# Mutating an antibody Fv against the helical face of YafQ

The surface covered by this Fv on the bacterial mRNA interferase YafQ comprised two helices and the neighboring N-terminal strand. One helix presented a row of basic side chains, while aromatic and aliphatic residues formed a hydrophobic patch alongside it.

Target sequence: MLRPVYTNQFKKDFKKAIRRGMKEEKLVNVISMLCRGETLPEANRDHKLVNSRNYRNVRECHIEPDWLLIYQIRESELVLELFRTGTHSELF

Starting Fv: VH: QVQLVQSGAEVKKPGASVKVSCKASGYTFTNYSINWVRQAPGQGLEWMGDINPPNGRTQYDKKFQGRVTMTRDTSISTAYMELSRLRSDDTAVYYCARSYIFGGTFLGMDVWGQGTTVTVSS VL: DIQMTQSPSFLSASVGDRVTITCRASQGYEFYPAWYQQKPEKAPKRLIYALDVQESGVPSRFSGSGSGTEFTLTISSLQPEDFATYYCQQDYNSSATFGQGTKLEIK

Co-folded model of the target and the binder:
Amino acid sequence: MLRPVYTNQFKKDFKKAIRRGMKEEKLVNVISMLCRGETLPEANRDHKLVNSRNYRNVRECHIEPDWLLIYQIRESELVLELFRTGTHSELF
Amino acid sequence: QVQLVQSGAEVKKPGASVKVSCKASGYTFTNYSINWVRQAPGQGLEWMGDINPPNGRTQYDKKFQGRVTMTRDTSISTAYMELSRLRSDDTAVYYCARSYIFGGTFLGMDVWGQGTTVTVSS
Amino acid sequence: DIQMTQSPSFLSASVGDRVTITCRASQGYEFYPAWYQQKPEKAPKRLIYALDVQESGVPSRFSGSGSGTEFTLTISSLQPEDFATYYCQQDYNSSATFGQGTKLEIK
């Protein structure tokens, strides 16, 4: 099981999502699946971000069609690092 | 409705053990951590530790290490806290409280049980 | 380890007063503390989390603010049901730490 860690920016992103009325249970469910090492359903469209100037060696998934989670798995440390969450326009 | 329901009050003698249960309902039990917090009469809140229900991984405050054991049964969505070698200063109300899977340090504890009074007297 | 120090420990105020309760961290970090209200013989209830986000159903007279090492809970116009004990909680490291509490009493 991966140990989740988060950045200060992720805390701010999460706060903004809550204030916008996002159902936090959806985000928590996805994070929990990632911590268990489970493969996300196809609906979450989980994939590597390639050639991003903003994000290197990270993955993106969709909590909802325009609600993203940017994260990294550090396998040697058994860590799930949560970088960002929010809309596509907010994060790119 | 998200709810945590705890077992009833206990009266114990010094040297005994107590095991308090916390049954969760209204949410996916394995998606959140369960924290244990106690409050001695007239005192503040004291965090004891937490458990991660999917793998049973625990984290204990140093004050309780060696005396506390936190467990869970995911099949009945229930967490347990056992405190051994009880002393009179363990007399307190014991709460379970839900937090995100990160533990109680990430945004705190949003749902609390009703509390379980444990009285330790000779 | 980060200690959270609340002040005052006791506050005496009248209905209609504006009151503030301060929580100070022992070290500088970007904190997003939570605040709890506890009435006698009841479990604590989270009022504010993520620094300034109100729980559902919490009256608008409760607000959180702060930065750096100092955070405040403000009650803009005290009501009879607001007489309770208030706790802050830090959100930085794995060992949750509560402030010692502030008992708010009627004057």

All structures were computed rather than measured, so every effect on binding is a prediction. HC and LC mark the Fv's heavy and light chains, and unprefixed residues belong to YafQ. Numbering is sequential within each chain. Each mutant was built on and compared with the reference, the best design up to that point.

## HC Gly103Asp

HC Gly103Asp was predicted to be tolerated, but was not kept. The CDR-H3 glycine had no stable contact, whereas aspartate hydrogen-bonded to Tyr6. Loss of the salt bridge between LC Asp52 and Lys15 may have offset that gain.

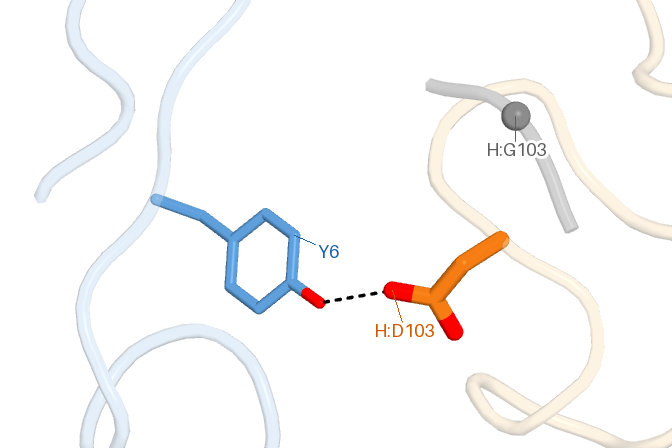
HC Gly103Asp beside Tyr6, with the old residue gray, the new one orange and the target blue. In every panel, a dashed line is a polar contact in that particular model; the text goes by what most predictions agree on, which may be fewer bonds.

## HC Ile101Tyr

HC Ile101Tyr left predicted binding about the same, and the reference stood. In CDR-H3, isoleucine had only grazed Pro4, Ile31 and Ser32, while tyrosine rested against Met1, Ser32 and Cys35. However, HC Tyr100 lost Phe14 and HC Phe102 lost Leu82, suggesting that packing was merely redistributed.

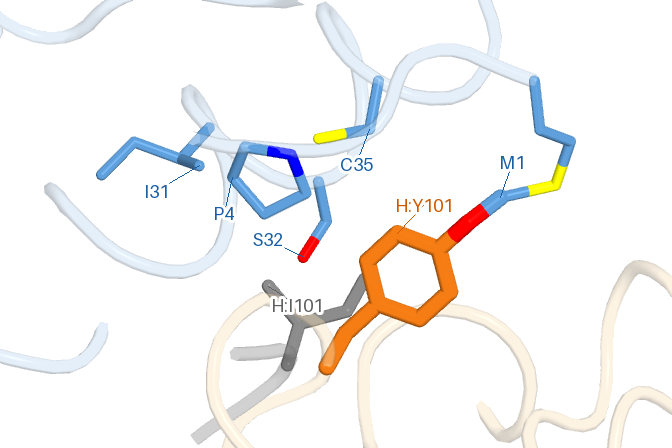
HC Ile101Tyr with Met1, Pro4, Ile31, Ser32 and Cys35.

## HC Phe106Val/LC Glu30Tyr

HC Phe106Val/LC Glu30Tyr underperformed in silico. The CDR-H3 phenylalanine had covered Tyr6, Phe10, Lys11 and Phe14, but valine reached only Tyr6 and Phe14. In CDR-L1, tyrosine preserved contact with Asn8 but could not replace glutamate's salt bridge to Lys12. Either loss could have been responsible.

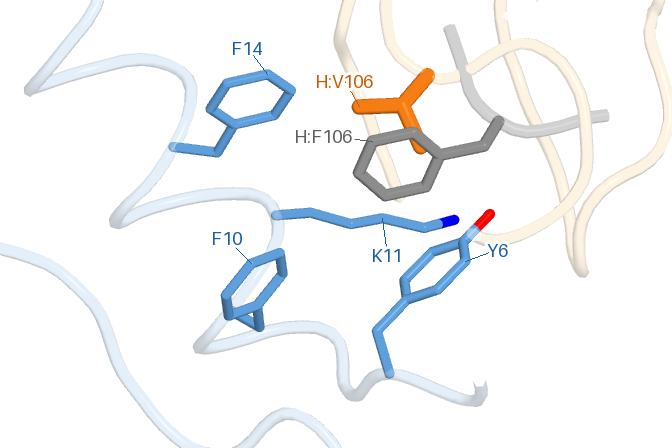
HC Phe106Val with Tyr6, Phe10, Lys11 and Phe14.

## HC Thr30Ile

HC Thr30Ile was neutral in silico and was not adopted. Threonine in CDR-H1 had brushed Arg36, and isoleucine settled against it. LC Tyr49 also gained a hydrogen bond to Glu24 and LC Val53 reached Ile18, without evident benefit.

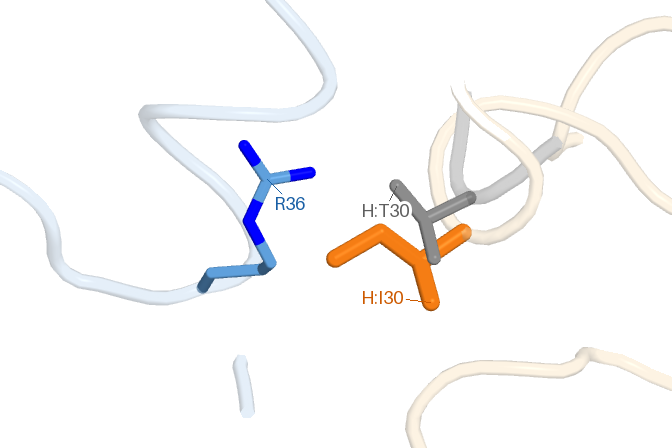
HC Thr30Ile beside Arg36.

## LC Ala50Gln/LC Asp52Tyr

LC Ala50Gln/LC Asp52Tyr was predicted to be severely damaging. In CDR-L2, alanine had sat against Lys15, and aspartate had formed salt bridges with Lys15 and Arg19. The mutant could not be placed reliably, leaving its contacts unknown. Removing a complementary charge while adding bulk was a plausible cause.

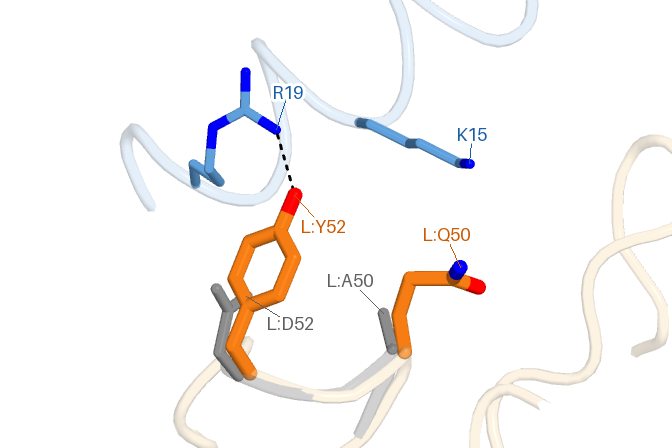
LC Ala50Gln/LC Asp52Tyr near Lys15 and Arg19, with the old binder overlaid on the new pose.

## LC Glu30Leu

LC Glu30Leu was predicted to impair binding. Leucine still touched Asn8, but the salt bridge to Lys12 disappeared. As a single mutation, it suggested that the negative charge mattered here and that packing alone was a poor substitute.

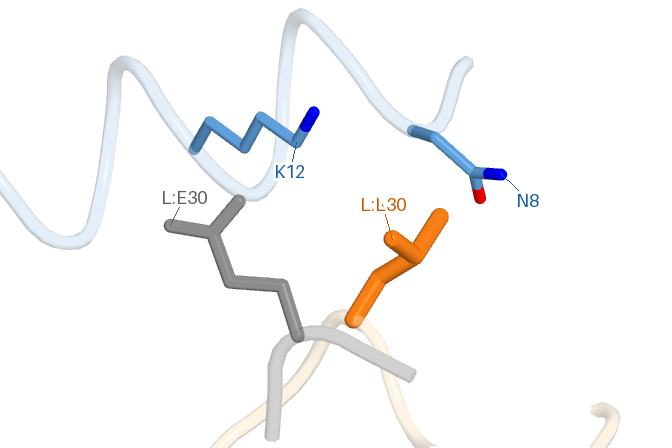
LC Glu30Leu near Asn8 and Lys12, with the old binder overlaid on the new pose.

## HC Asn31Leu/LC Tyr92Leu

HC Asn31Leu/LC Tyr92Leu underperformed the reference in silico. Leucine in CDR-H1 retained Ser32 and reached Pro4 and Ile31, but gave up asparagine's hydrogen bond to Asn29. The Fv shifted, and HC Pro54 and HC Asn55 left Met1. Neither residue at LC 92, in CDR-L3, engaged the target consistently, although an indirect effect remained possible.

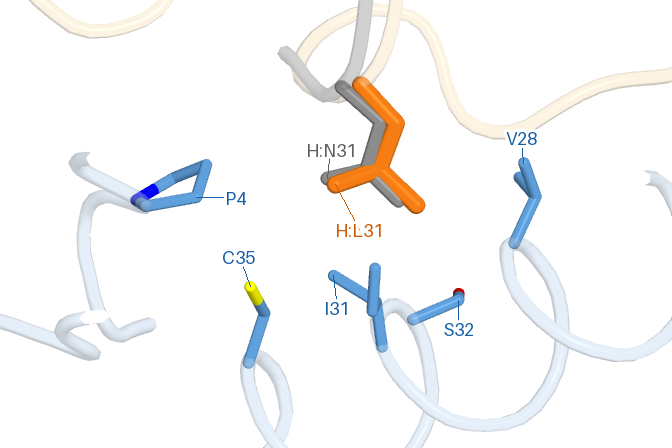
HC Asn31Leu near Pro4, Ile31 and Ser32, with the old binder overlaid on the new pose.

## HC Tyr100Trp/HC Gly103Asp

HC Tyr100Trp/HC Gly103Asp was predicted to improve binding and became the reference. The CDR-H3 tyrosine had contacted Phe14, Glu24 and Val28, hydrogen-bonding to the glutamate. Tryptophan lacked that bond in this model but spread across Tyr6, Phe14, Leu27, Val28 and Ile31. The new aspartate leaned on Tyr6, which also gained a backbone hydrogen bond with HC Ile101.

HC Phe102 exchanged Ile31 and Leu82 for Met1, and HC Asp110 came near the like-charged Glu24. Since HC Gly103Asp alone had been neutral, the broader indole ring probably drove the gain, though the two mutations may have cooperated.

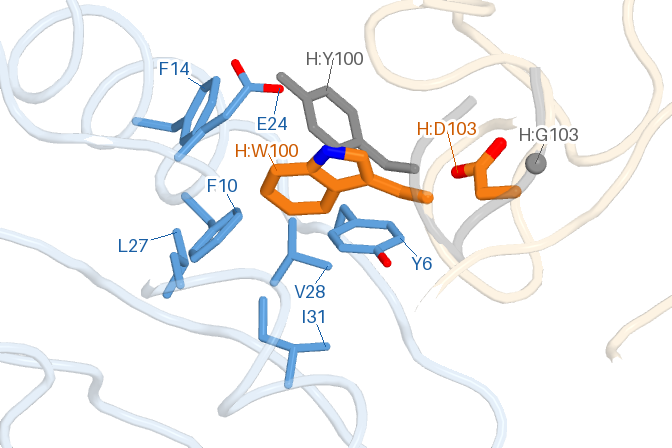
HC Tyr100Trp/HC Gly103Asp with Tyr6, Phe14, Glu24, Leu27, Val28 and Ile31.

## HC Asn55Thr/HC Phe106Leu

HC Asn55Thr/HC Phe106Leu was predicted to be damaging. Threonine in CDR-H2 lost asparagine's contact with Met1, and leucine held Lys11 and Phe14 but relinquished Tyr6 and Phe10. The HC Ile101 bond to Tyr6 and the LC Asp91 salt bridge to Lys11 also vanished. As with valine, an aliphatic residue seemed to cover this patch poorly, but its effect was not isolated.

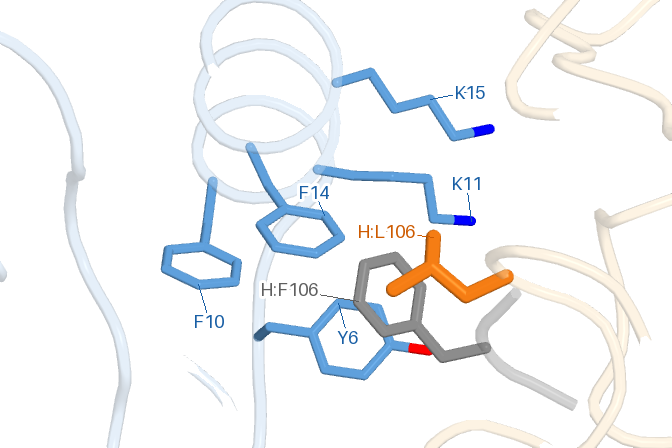
HC Phe106Leu with Tyr6, Phe10, Lys11, Phe14 and Lys15.

## HC Thr30Ile on the HC Trp100/HC Asp103 background

On this background, HC Thr30Ile was predicted to be advantageous and was carried forward. Isoleucine kept threonine's backbone hydrogen bond to Arg36 and added packing against that residue, whose long aliphatic stem can suit a nonpolar partner. HC Trp100 gained a hydrogen bond to Glu24, while LC Tyr32 lost Lys15. Given its earlier neutrality, the mutation's value apparently depended on the surrounding interface.

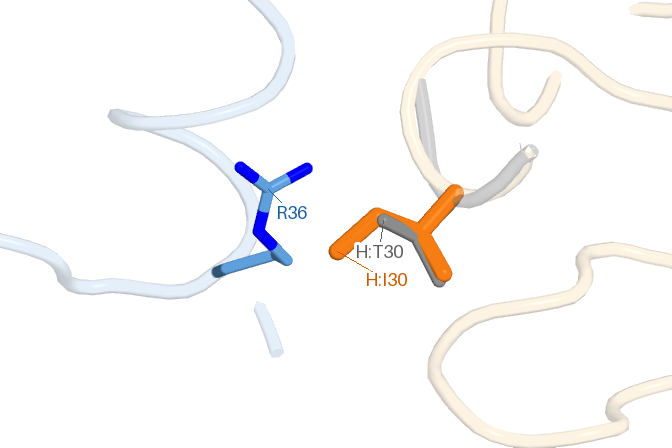
HC Thr30Ile next to Arg36.

## HC Trp100Leu/LC Ala50Tyr

HC Trp100Leu/LC Ala50Tyr was predicted to impair binding. Leucine kept only Val28, surrendering Tyr6, Phe14, Leu27 and the Glu24 hydrogen bond. Where alanine had skimmed Lys15, tyrosine lay against Lys11 and Lys15 and hydrogen-bonded to the backbone of Lys11 and Lys12. These additions apparently could not offset losing both the indole and the salt bridge from LC Asp91 to Lys11.

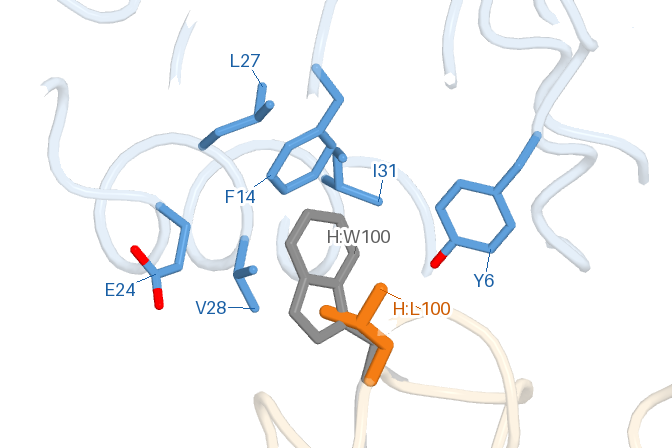
HC Trp100Leu with Tyr6, Phe14, Glu24, Leu27 and Val28.

## HC Pro53Ala/LC Val53Leu

HC Pro53Ala/LC Val53Leu outperformed the reference in silico and replaced it. Valine in CDR-L2 had touched Lys15, and the longer leucine also reached Ile18 and Arg19. Neither residue at HC 53 made a stable target contact. Elsewhere, HC Ile101 gained Cys35 and HC Asp103 left Tyr6. Leucine offered the more direct explanation, but removing the proline might have adjusted CDR-H2.

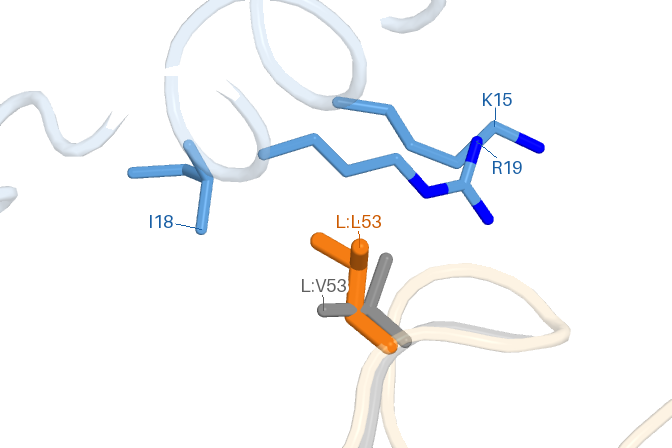
LC Val53Leu with Lys15, Ile18 and Arg19.

## HC Tyr32Val/HC Asp103Asn

HC Tyr32Val/HC Asp103Asn underperformed badly in silico. Valine in CDR-H1 lost tyrosine's contact with Val28, while asparagine gained a backbone hydrogen bond to Tyr6. HC Trp100 also left Tyr6 and HC Pro54 left Arg36, suggesting a wider disturbance that could not be assigned to either mutation.

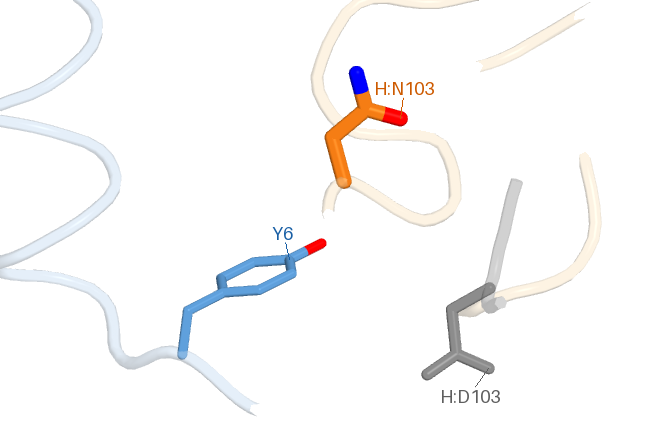
HC Asp103Asn near Tyr6, with the old binder overlaid on the new pose.

## HC Phe102Leu

HC Phe102Leu was predicted to be damaging. Phenylalanine had lain along Met1, Leu2, Arg3 and Pro4, whereas leucine touched only Pro4. HC Trp100 lost Tyr6, Phe14 and its bond to Glu24, which paired instead with LC Arg46 and LC Tyr49. The phenyl ring may therefore have helped position CDR-H3.

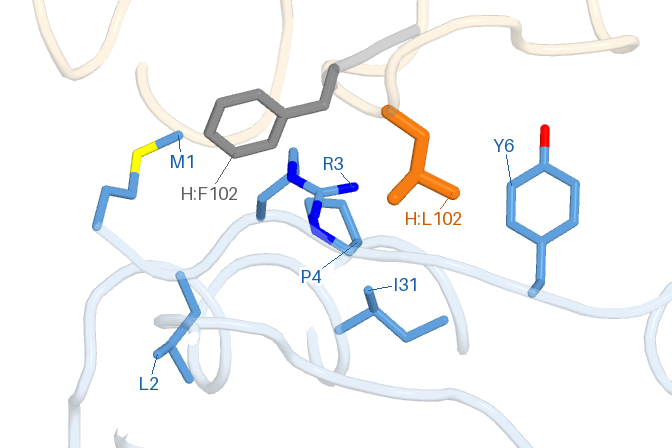
HC Phe102Leu with Met1, Leu2, Arg3 and Pro4.

## HC Trp100Phe/LC Tyr32Asn

HC Trp100Phe/LC Tyr32Asn impaired predicted binding. Phenylalanine retained Tyr6 and Val28 and added Ile31 and Ser32, but lost Phe14 and had no side-chain donor for Glu24. Asparagine in CDR-L1 scarcely reached Lys11, where tyrosine had rested. The light-chain salt bridges to Lys11 and Lys12 also broke, so both chains may have contributed.

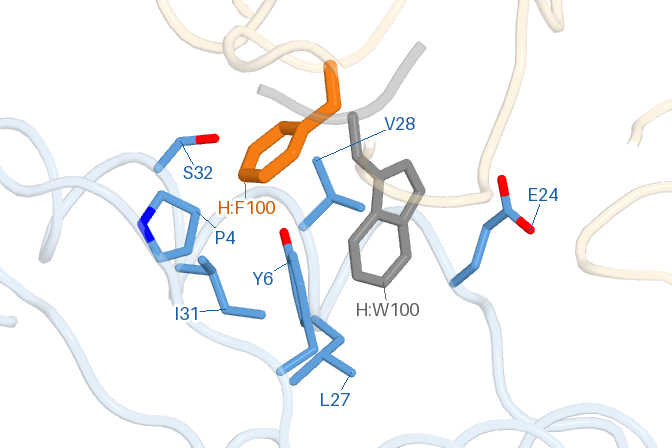
HC Trp100Phe with Tyr6, Glu24, Val28, Ile31 and Ser32.

## HC Phe102Leu/LC Asp91Ser

HC Phe102Leu/LC Asp91Ser underperformed in silico. Leucine contacted Pro4 and Tyr6 but abandoned Met1 through Arg3, and serine in CDR-L3 lost the Lys11 salt bridge. Because HC Phe102Leu was already unfavorable alone, the cost of removing the aspartate remained uncertain.

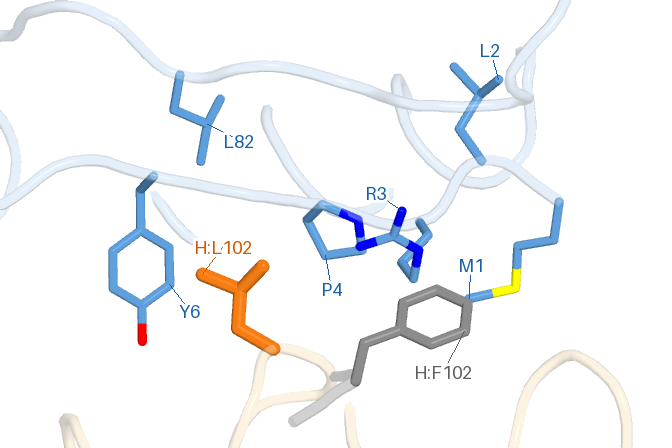
HC Phe102Leu with Met1 through Pro4, Tyr6 and Leu82.

## HC Pro54Leu/HC Leu107Phe

HC Pro54Leu/HC Leu107Phe was predicted to be tolerated and was not retained. Leucine in CDR-H2 added Ser32 and Cys35 to proline's Met1 and Arg36 contacts, while phenylalanine in CDR-H3 traded Phe14 for Lys11, Lys15 and Ile18. HC Ile30 and HC Asn31 lost backbone hydrogen bonds as the latter formed new bonds, so gains and losses may have balanced.

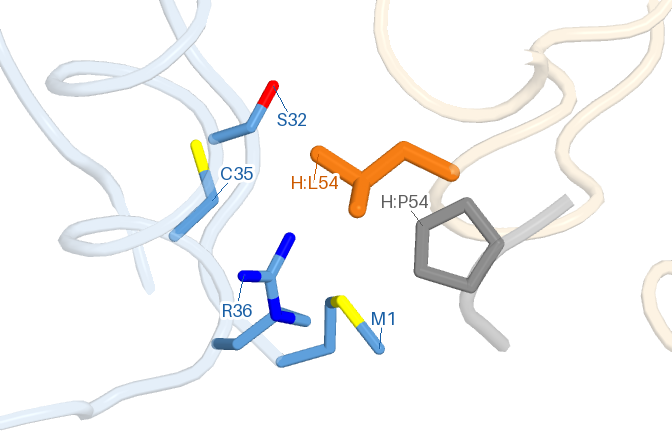
HC Pro54Leu with Met1, Ser32, Cys35 and Arg36.

## The resulting design and what YafQ favored

The best design carried HC Thr30Ile/HC Pro53Ala/HC Tyr100Trp/HC Gly103Asp/LC Val53Leu. It far outperformed the starting Fv in silico, with a confidently modeled interface.

Final Fv: VH: QVQLVQSGAEVKKPGASVKVSCKASGYTFINYSINWVRQAPGQGLEWMGDINAPNGRTQYDKKFQGRVTMTRDTSISTAYMELSRLRSDDTAVYYCARSWIFDGTFLGMDVWGQGTTVTVSS VL: DIQMTQSPSFLSASVGDRVTITCRASQGYEFYPAWYQQKPEKAPKRLIYALDLQESGVPSRFSGSGSGTEFTLTISSLQPEDFATYYCQQDYNSSATFGQGTKLEIK

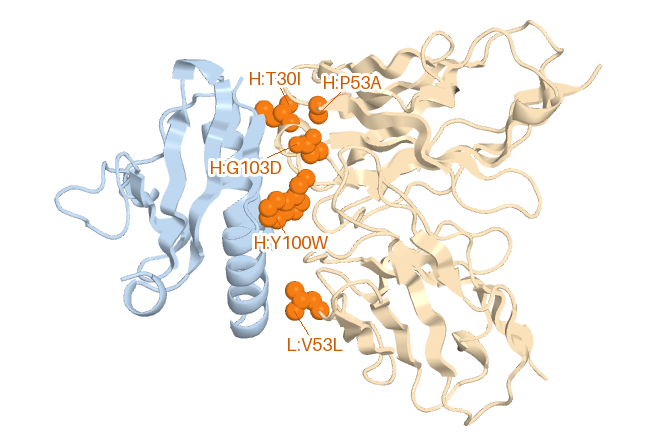
The final complex, with YafQ pale blue, the Fv pale orange and mutated side chains as orange spheres.

The predictions favored an aromatic CDR-H3: HC Trp100 spanning Tyr6, Phe14 and Val28 while bonding to Glu24, HC Phe102 along the N-terminus, and HC Phe106 over Phe10 and its neighbors. Opposite the basic helix, the preferred design kept acids, with LC Glu30 facing Lys12, LC Asp52 facing Lys15 and Arg19, and LC Asp91 facing Lys11. Only the first of these acids was tested alone.

Around this core, the models favored nonpolar HC Ile30 against Arg36 and, probably, LC Leu53 against Ile18, with HC Asn31 and HC Tyr32 left intact. They argued against shrinking the interface aromatics or exchanging salt bridges for uncharged bulk, even when the replacement made new contacts of its own.